Client: My target is an archaeal dinitrogenase iron-molybdenum cofactor biosynthesis domain-containing protein: MRFAIAVSGIKVSGPGEAGEILVYDMDESSKLLESYENPALTVLTARGIAMIKSVIDKGVEKLVISGIGDHAFEYAAGRIELLNGHGMSRDEVLAKILKGELEQVKVASHRVGHHHTHS

The starting design is a 90-residue minibinder: SGEEEREMRELKILMRANLVVLDALEELVEREGNESLLRKIREAKRLMRKILKSDDLEEMRRYYRRIMEIIEEMARENGAAALDVGPPNQ

Here is the predicted structure of the unmutated complex.
């Protein structure tokens, strides 16, 4: 059982924007298994899908992110659980995740958009 | 030259990576029924496959420029954040 955190430096980041992905064991130790450069950074579009596919291929069941676009959210649905790490550091996530204190991402935070109601 | 061969190799690596993610995006967009976006995805994929089959760097550069135009159109019409469009060309 594995979880991953998308980070830019020490802060949780978005799936298409994060610099690095950290993969942990979901046991009591929360042992770091590997870190790798986000493959989203090497594609032209659908970057969130690229990142989510990469963690699924590593057997990750829970992914901690900050923000997600509509298509990446739809891709993740039924494939991996998304947890909200917005405003958190990697260390804050580690302190909370085994206690079940991270909220699930239930909706995309970016609208597919021929318009946005907020401008 | 060796620099041109490197550029062609790097372009083909990039096209293969993008075709994988565009396959997934196409499936989602097809279910959404966004016909305009779907046509653009399919055209971009067609051009990417042409780059993979080419051995002419100038031809590959022309296809790549058109692919970038299509991606910009997709982002303009549908929102860059929603499509997770990458940084500008290097």
């Amino acid at each position: 059982m594995r979880f991953a955190i998308a980070v830019s430096g020490i802060k949780v980041s978005g799936p298409g924007e994060a610099g690095e992905i950290l993969v942990y064991d979901m046991d009591e130790s929360s042992k770091l298994l590997e870190s790798y450069e986000n493959p989203a950074l090497t594609v032209l579009t659908a970057r969130g899908i690229a990142m989510i596919k990469s963690v699924i291929d590593k057997g990750v069941e829970k992914l901690v992110i900050s923000g997600i676009g509509d298509h990446a959210f739809e891709y993740a649905a039924g494939r991996i659980e998304l947890l909200n790490g917005h405003g958190m550091s990697r260390d804050e996530v580690l302190a909370k995740i085994l206690k079940g204190e991270l909220e699930q991402v239930k909706v995309a935070s970016h609208r597919v958009g021929h318009h946005h109601t907020h401008s | 030259s060796g620099e041109e061969e490197r550029e062609m190799r790097e372009l083909k690596i990039l096209m293969r990576a993008n075709l994988v993610v565009l396959d997934a995006l196409e499936e989602l967009v097809e279910r959404e029924g966004n016909e305009s976006l779907l046509r653009k995805i399919r055209e971009a994929k067609r051009l990417m496959r042409k780059i993979l089959k080419s051995d002419d760097l100038e031809e590959m550069r022309r296809y790549y420029r058109r692919i970038m135009e299509i991606i910009e159109e997709m982002a303009r019409e549908n929102g860059a954040a929603a499509l997770d469009v990458g940084p500008p060309n290097q």

Where do they meet?

Consultant: Binder helix 1 runs from target V43 and L44, past A46, I49 and A50, to H71, E74 and Y75. Helix 3 also covers target L44, and the binder's tail loop hydrogen-bonds along target T45 to G48. All structures and binding outcomes here are computed predictions, not assay measurements.

Client: With that design as the template, what does L14E/V21Y/A24R/E77K do?

Consultant: Binder V21 rests on target A46 and A50, and A24 on target Y75. L14 grazes the target, and E77 is free. Predicted affinity falls sharply, and the mutant cannot be placed reliably. Large side chains at 21 and 24 may crowd the helix off the surface.

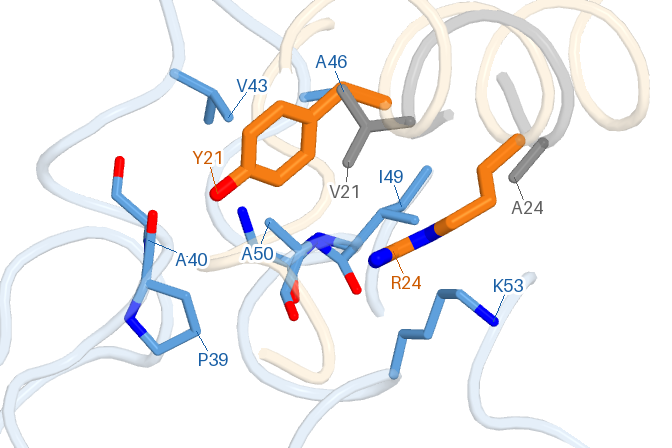
V21Y and A24R overlaid on the template's pose near target A46, A50 and K53, with old side chains gray, new ones orange and target residues blue. Throughout, dashed lines are the polar contacts of just the one model drawn; some don't hold up in repeat predictions, and the text doesn't count them.

Client: And L14Y/V20Y/L37V/E77D?

Consultant: Binder L14 skims target T42 and L44, V20 meets target K53, and the others have no steady partner. The result is a steep fall in predicted affinity. Y14 sits more fully on those same target residues and Y20 still meets target K53, so the contacts don't explain it.

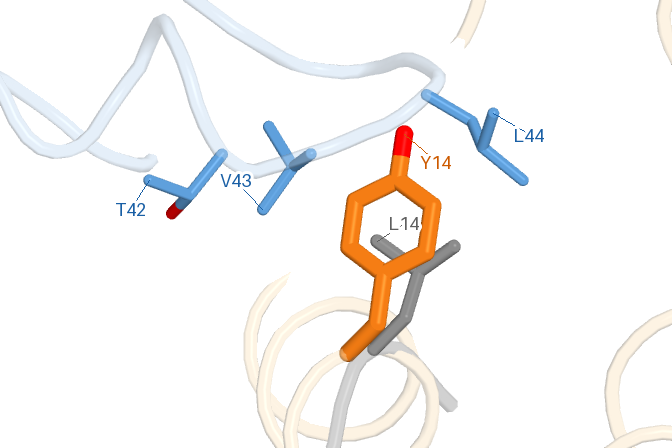
L14Y beside target T42, V43 and L44.

Client: What about A17S/I71V/L83M/D84L?

Consultant: Binder L83 and D84 hydrogen-bond along target T45 to G48, I71 covers target L44 and T45, and A17 brushes target V43. Predicted affinity falls. The pose shifts, both loop positions lose their bonds, and V71 no longer reaches target L44. Releasing both loop anchors together may be the cost.

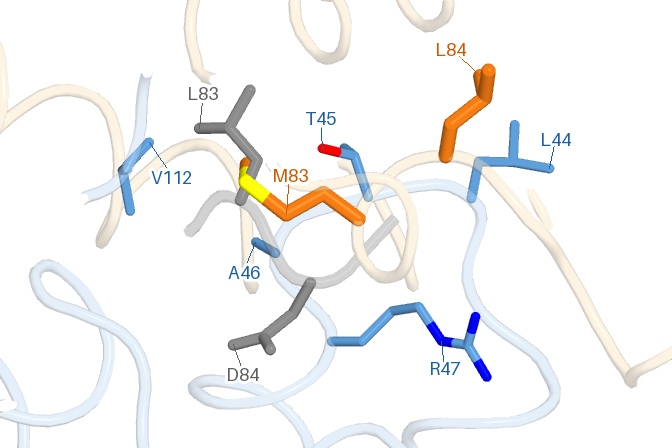
L83M and D84L near target L44 to R47, with the old binder overlaid on the new pose.

Client: How does E77D/A81P/L83M fare?

Consultant: Binder L83 bonds through its backbone to target T45 and A46, A81 grazes target G69, and E77 is free. Predicted affinity holds level. M83 loses those bonds, which suggests they are dispensable while binder D84 remains.

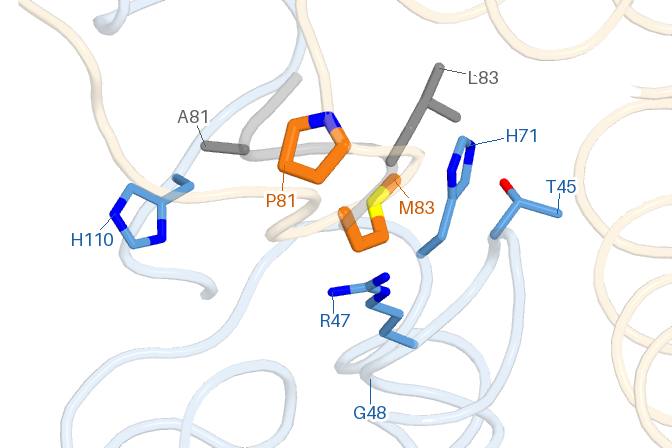
L83M and A81P near target T45, R47 and H71.

Client: Suppose the mutant is E77D/L83F/D84N.

Consultant: Besides the free E77 and the backbone bonds of L83, this involves binder D84, which holds target A46, R47 and G48. There is little change in predicted affinity. N84 only brushes target R47, but F83 keeps the backbone bond to target A46. One anchor may be enough.

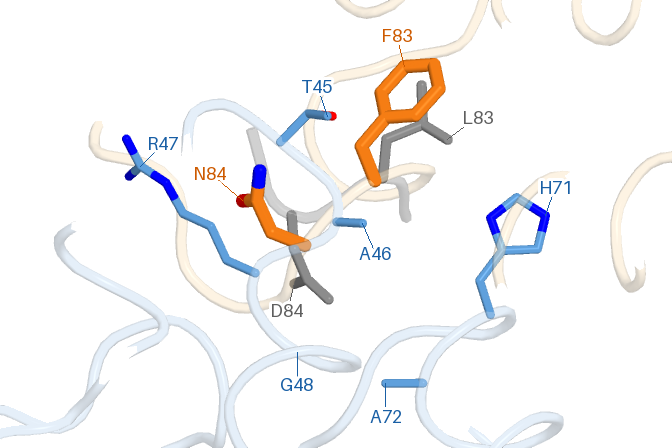
L83F and D84N along target T45 to G48.

Client: What happens with N18T/Y64F/D84E?

Consultant: Binder N18 touches target V43 and L44 and bonds to the latter's backbone. Y64 skims target L44, and D84 holds target A46 to G48. Predicted affinity stays about the same. T18 keeps the bond, F64 settles against target L44, and E84 retains target R47 and G48. Binder L14 and V21 gain target V43, while R31 loses its salt bridge to target E74, so gains and losses may cancel.

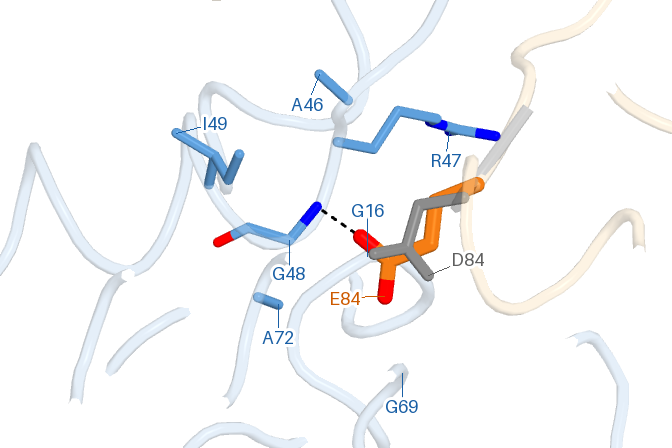
D84E beside target A46, R47 and G48.

Client: And N18G/L22M/L25Y/P87D?

Consultant: Binder N18 bonds to target L44, and L25 nestles among target A46, I49 and H71. L22 grazes target T45, and P87 is free. Predicted affinity falls a long way, with no dependable binding pose. Glycine removes a hydrogen-bonding side chain and tends to loosen helices, while tyrosine may be too big for position 25.

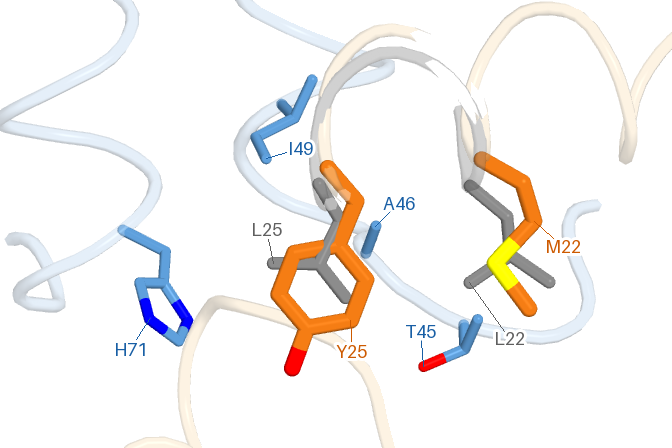
L25Y and L22M near target T45, A46, I49 and H71.

Client: What comes of N18T/I71L/A81E/G86A?

Consultant: Binder N18 and I71 both contact target L44, while A81 and G86 only brush target G69 and R47, respectively. Predicted affinity rises, and this becomes the template. T18 and L71 keep their hold on target L44, and A86 adds both nonpolar contact and a backbone bond there. E81 reaches target V112, and binder L14 and V21 gain target V43. Better enclosure of that hydrophobic patch probably helps, though no change is isolated.

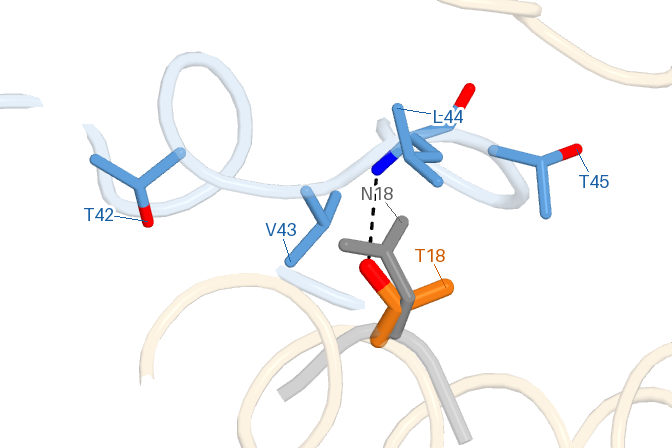
N18T beside target V43, L44 and T45.

Client: From there, how about L28I/E32K/E81Y/A86L?

Consultant: Binder L28 lies against target H71, E74 and Y75. E32 bonds to target H71 but sits near the like-charged E74. E81 touches target V112, and A86 target L44. Predicted affinity falls. K32 trades its bond for a salt bridge to target E74, I28 keeps its partners, Y81 moves to target H110 and R111, and the L86 side chain turns to target R47. The new charge pair may not repay the lost contacts.

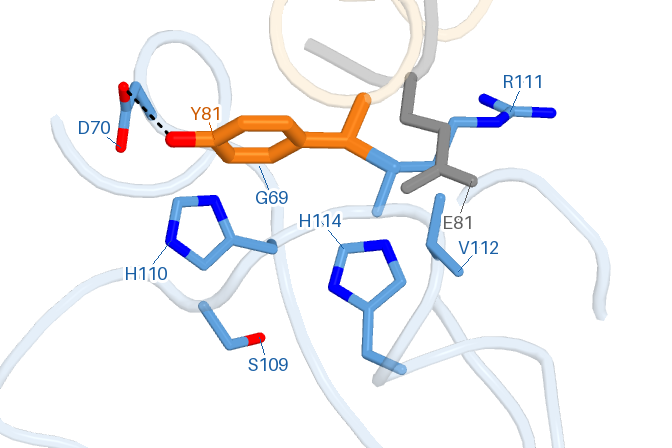
E81Y near target H110, R111 and V112.

Client: What does V21P/A24E/A82S give?

Consultant: Binder V21 rests on target V43, A46 and A50, A24 faces target Y75, and A82 skims target H71. A large fall in predicted affinity follows, and the pose is uncertain. Both mutants with a long, charged residue at 24 have lost a reliable pose, so that spot may need something small.

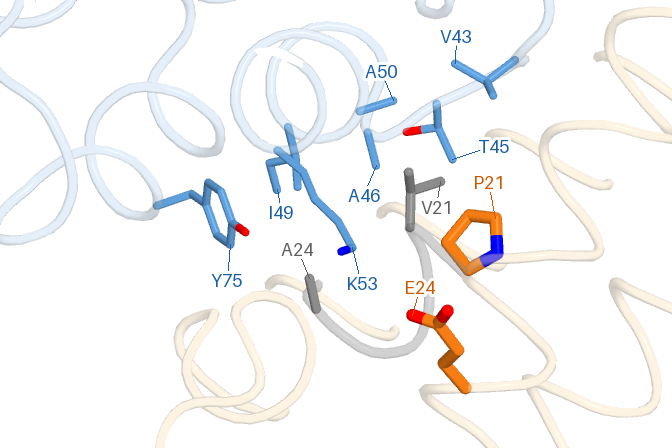
V21P and A24E near target A46, A50 and Y75.

Client: And L14M/L22K/E32Y/L83H?

Consultant: Binder L14 covers target V43 and L44, L22 meets target T45, E32 bonds to target H71, and L83 to target T45 and A46. Predicted affinity falls heavily. M14 and K22 keep their partners, but Y32 switches to target E74 and H83 disengages. Binder V21, L25 and V29 also lose contacts, suggesting that helix 1 seats less well.

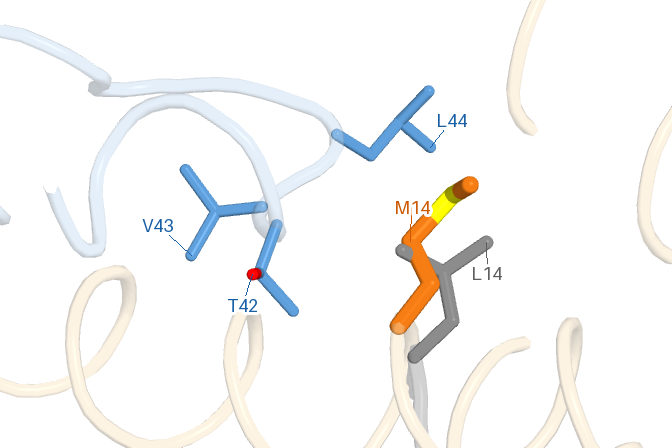
L14M beside target V43 and L44.

Client: How does T18S/V20E/E81A/A86G compare?

Consultant: Binder T18 and A86 each touch and bond to target L44, V20 meets target K53, and E81 target V112. Here predicted affinity falls. S18 keeps only the hydrogen bond, G86 lets go, and A81 makes just glancing contact. E20 forms no steady pair with target K53 despite the opposite charge. Lost nonpolar contact is a likely cause.

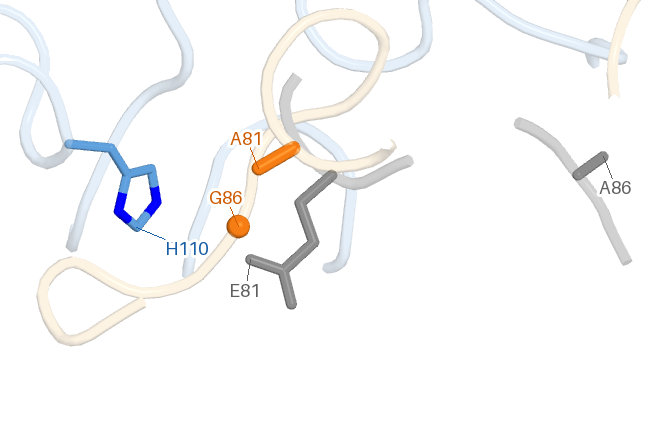
A86G and E81A with target H110, the old binder overlaid on the new pose.

Client: What about L28G/E32L/M68S/A82S?

Consultant: Binder L28, E32 and, lightly, A82 meet target H71, while M68 covers target L44. The mutant's predicted affinity falls. G28 and S68 lose the target, and L32 and S82 only graze it. Stripping hydrophobic side chains from both ends of the site probably matters.

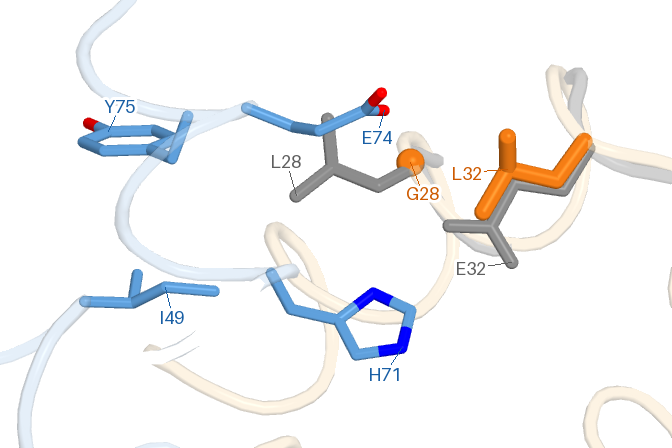
L28G and E32L near target H71, E74 and Y75.

Client: And L28R/E32R/L71Y?

Consultant: Binder L28 and E32 engage target H71 beside E74, and L71 lies on target L44 and T45. Predicted affinity falls drastically, leaving no trustworthy pose. Arginines could in principle complement target E74, but their bulk, or the tyrosine's, may spoil the fit.

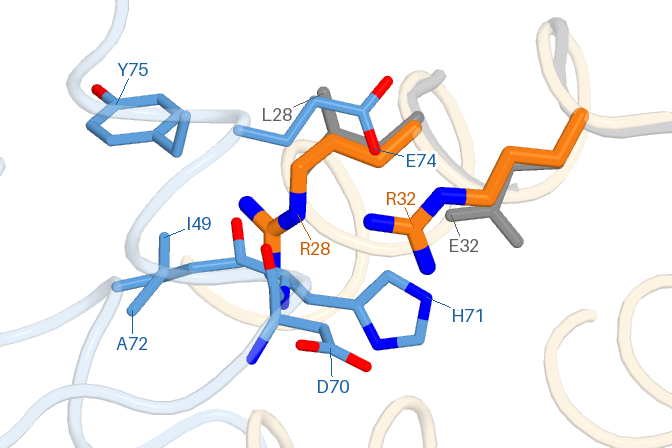
L28R and E32R overlaid on the template's pose near target H71, E74 and Y75.

Client: What happens with L14M/E32V/L71F/V85A?

Consultant: Binder L14 and L71 flank target L44, V85 brushes it, and E32 bonds to target H71. Again, predicted affinity falls sharply. F71 and A85 keep their partners, but M14 loses target V43, and both V32 and binder V29 lose target H71. Every mutant replacing E32 has fared worse, hinting that its bond matters, though it has never changed alone.

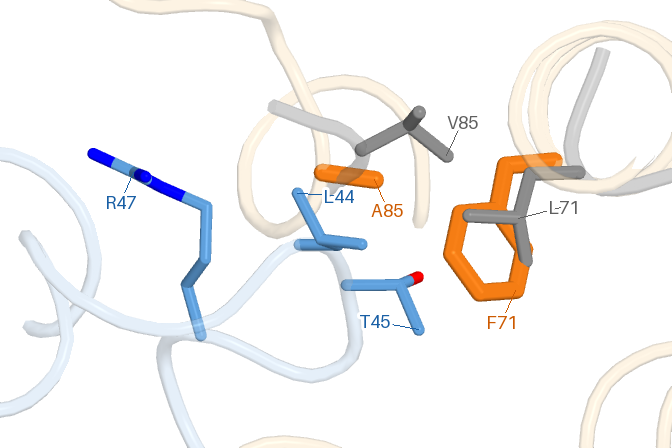
L71F and V85A near target L44, T45 and R47.

Client: How about E4D/A17K/V21P/R31K?

Consultant: Binder V21 sits on target V43, A46 and A50. A17 skims target T42 and V43, R31 skims target E74, and E4 is free. Predicted affinity rises, making this the template. P21 contacts target A46, I49 and A50, and binder E81 gains target H110, while the other changed residues touch little or nothing. Proline often disrupts helices, but its compact ring may suit this shallow surface. Its presence here also points toward A24E in the earlier proline mutant's fall.

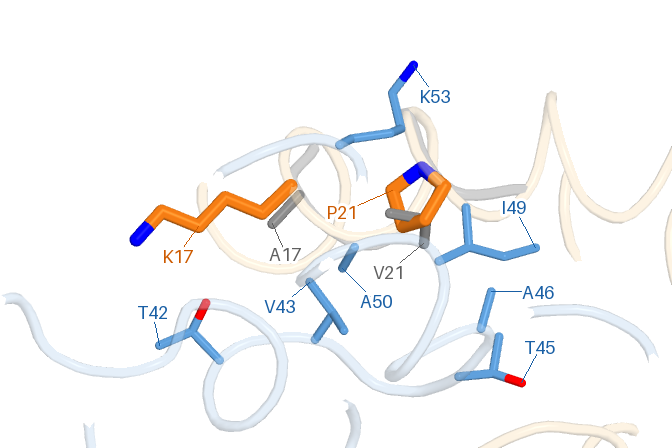
V21P and A17K near target V43, A46, I49 and A50.

Client: What does V20I/L28F/L37E do to that template?

Consultant: Binder V20 meets target K53, L28 spans target H71, E74 and Y75, and L37 grazes target H71. Predicted affinity falls. I20 and E37 keep their partners, but F28 retains only target E74, and binder V29 and E32 lose their hold on target H71. The ring may fit poorly and disturb its neighbors.

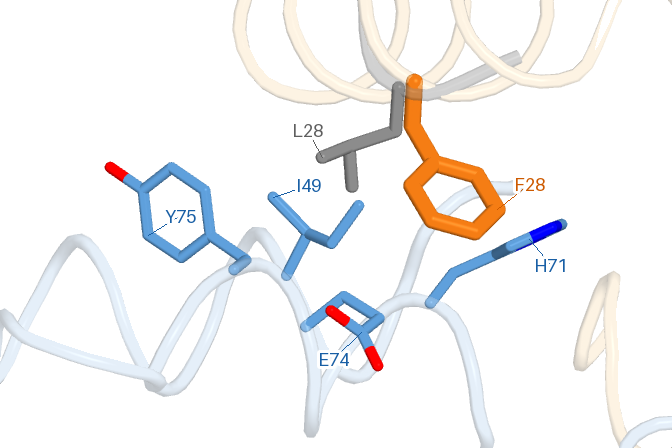
L28F beside target H71, E74 and Y75.

Client: And R39A/A82S/L83V?

Consultant: Binder A82 now bonds through its backbone to target H71, L83 does so to target A46, and R39 is free. This time predicted affinity rises, and the mutant becomes the template. S82 adds hydrogen bonds to target D70 and H71, V83 adds one to target T45, and binder D84 gains backbone bonds to target A46 and R47. A better-fastened loop is the likely reason. A82S also appeared in mutants that fared worse, so context seems important.

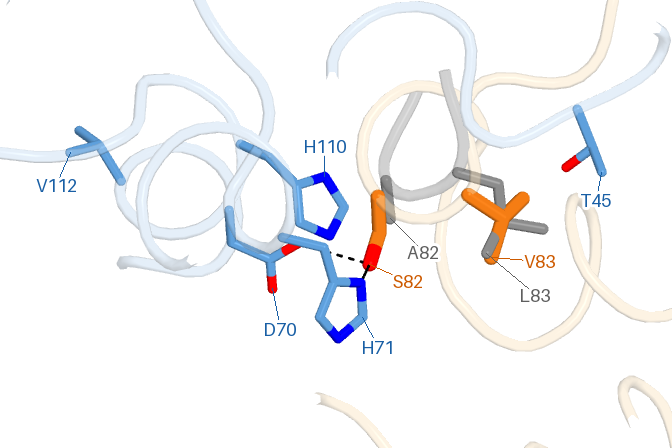
A82S and L83V near target T45, D70 and H71.

Client: What about V85W/A86W/P87W?

Consultant: Binder A86 touches and bonds to target L44, while V85 and P87 only brush the target. Predicted affinity falls. W86 leaves target L44 for R47, the other tryptophans contribute little contact, and binder D84 loses backbone bonds and its salt bridge to target R47. The bulky rings probably pull the loop out of register.

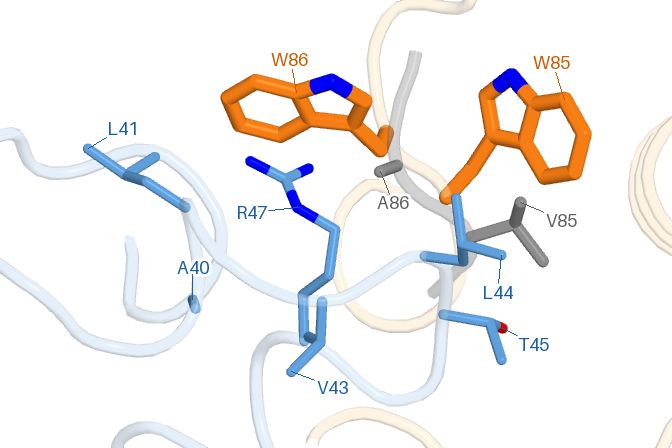
A86W and V85W near target L44, T45 and R47.

Client: Which design is best overall?

Consultant: The template carrying E4D/A17K/N18T/V21P/R31K/R39A/I71L/A81E/A82S/L83V/G86A. Its modelled interface is confident, and its predicted affinity is far above the start's.

Its sequence is: SGEDEREMRELKILMRKTLVPLDALEELVEKEGNESLLAKIREAKRLMRKILKSDDLEEMRRYYRRIMEILEEMARENGAESVDVAPPNQ

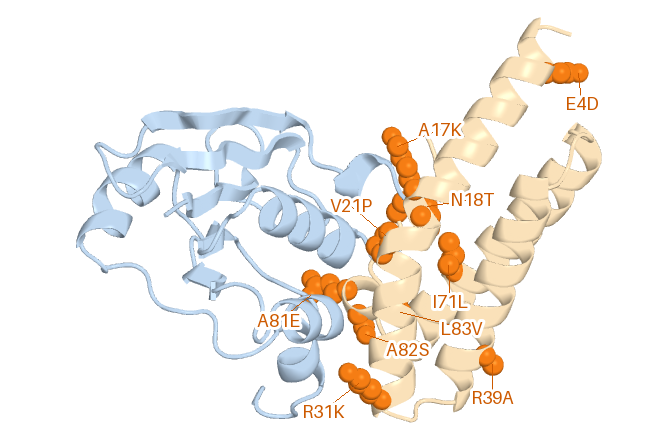
The final complex, with the target pale blue, the binder pale orange and side chains that differ from the start as orange spheres.

Client: So what does this target want from a binder?

Consultant: The predictions favor surrounding target L44 with nonpolar groups, here binder L14, Y64, M68, L71 and A86, while T18 bonds to its backbone. Along helix 1 they favor compact residues at 20, 21 and 24, and leucines at 25 and 28 against target I49, H71 and Y75. Binder E32 bonds to target H71 and seems worth keeping despite the nearby target E74. In the loop, they favor S82 bonding to target D70 and H71, with V83 and D84 following the target backbone and D84 pairing with target R47.

They disfavor long, charged residues at 24, aromatics at 25, 28 or 71, bulk at 86, and releasing both loop anchors at once. Because the changes came in groups, these preferences are inferences, but close fit and backbone hydrogen bonds appear to count for more than added size or charge.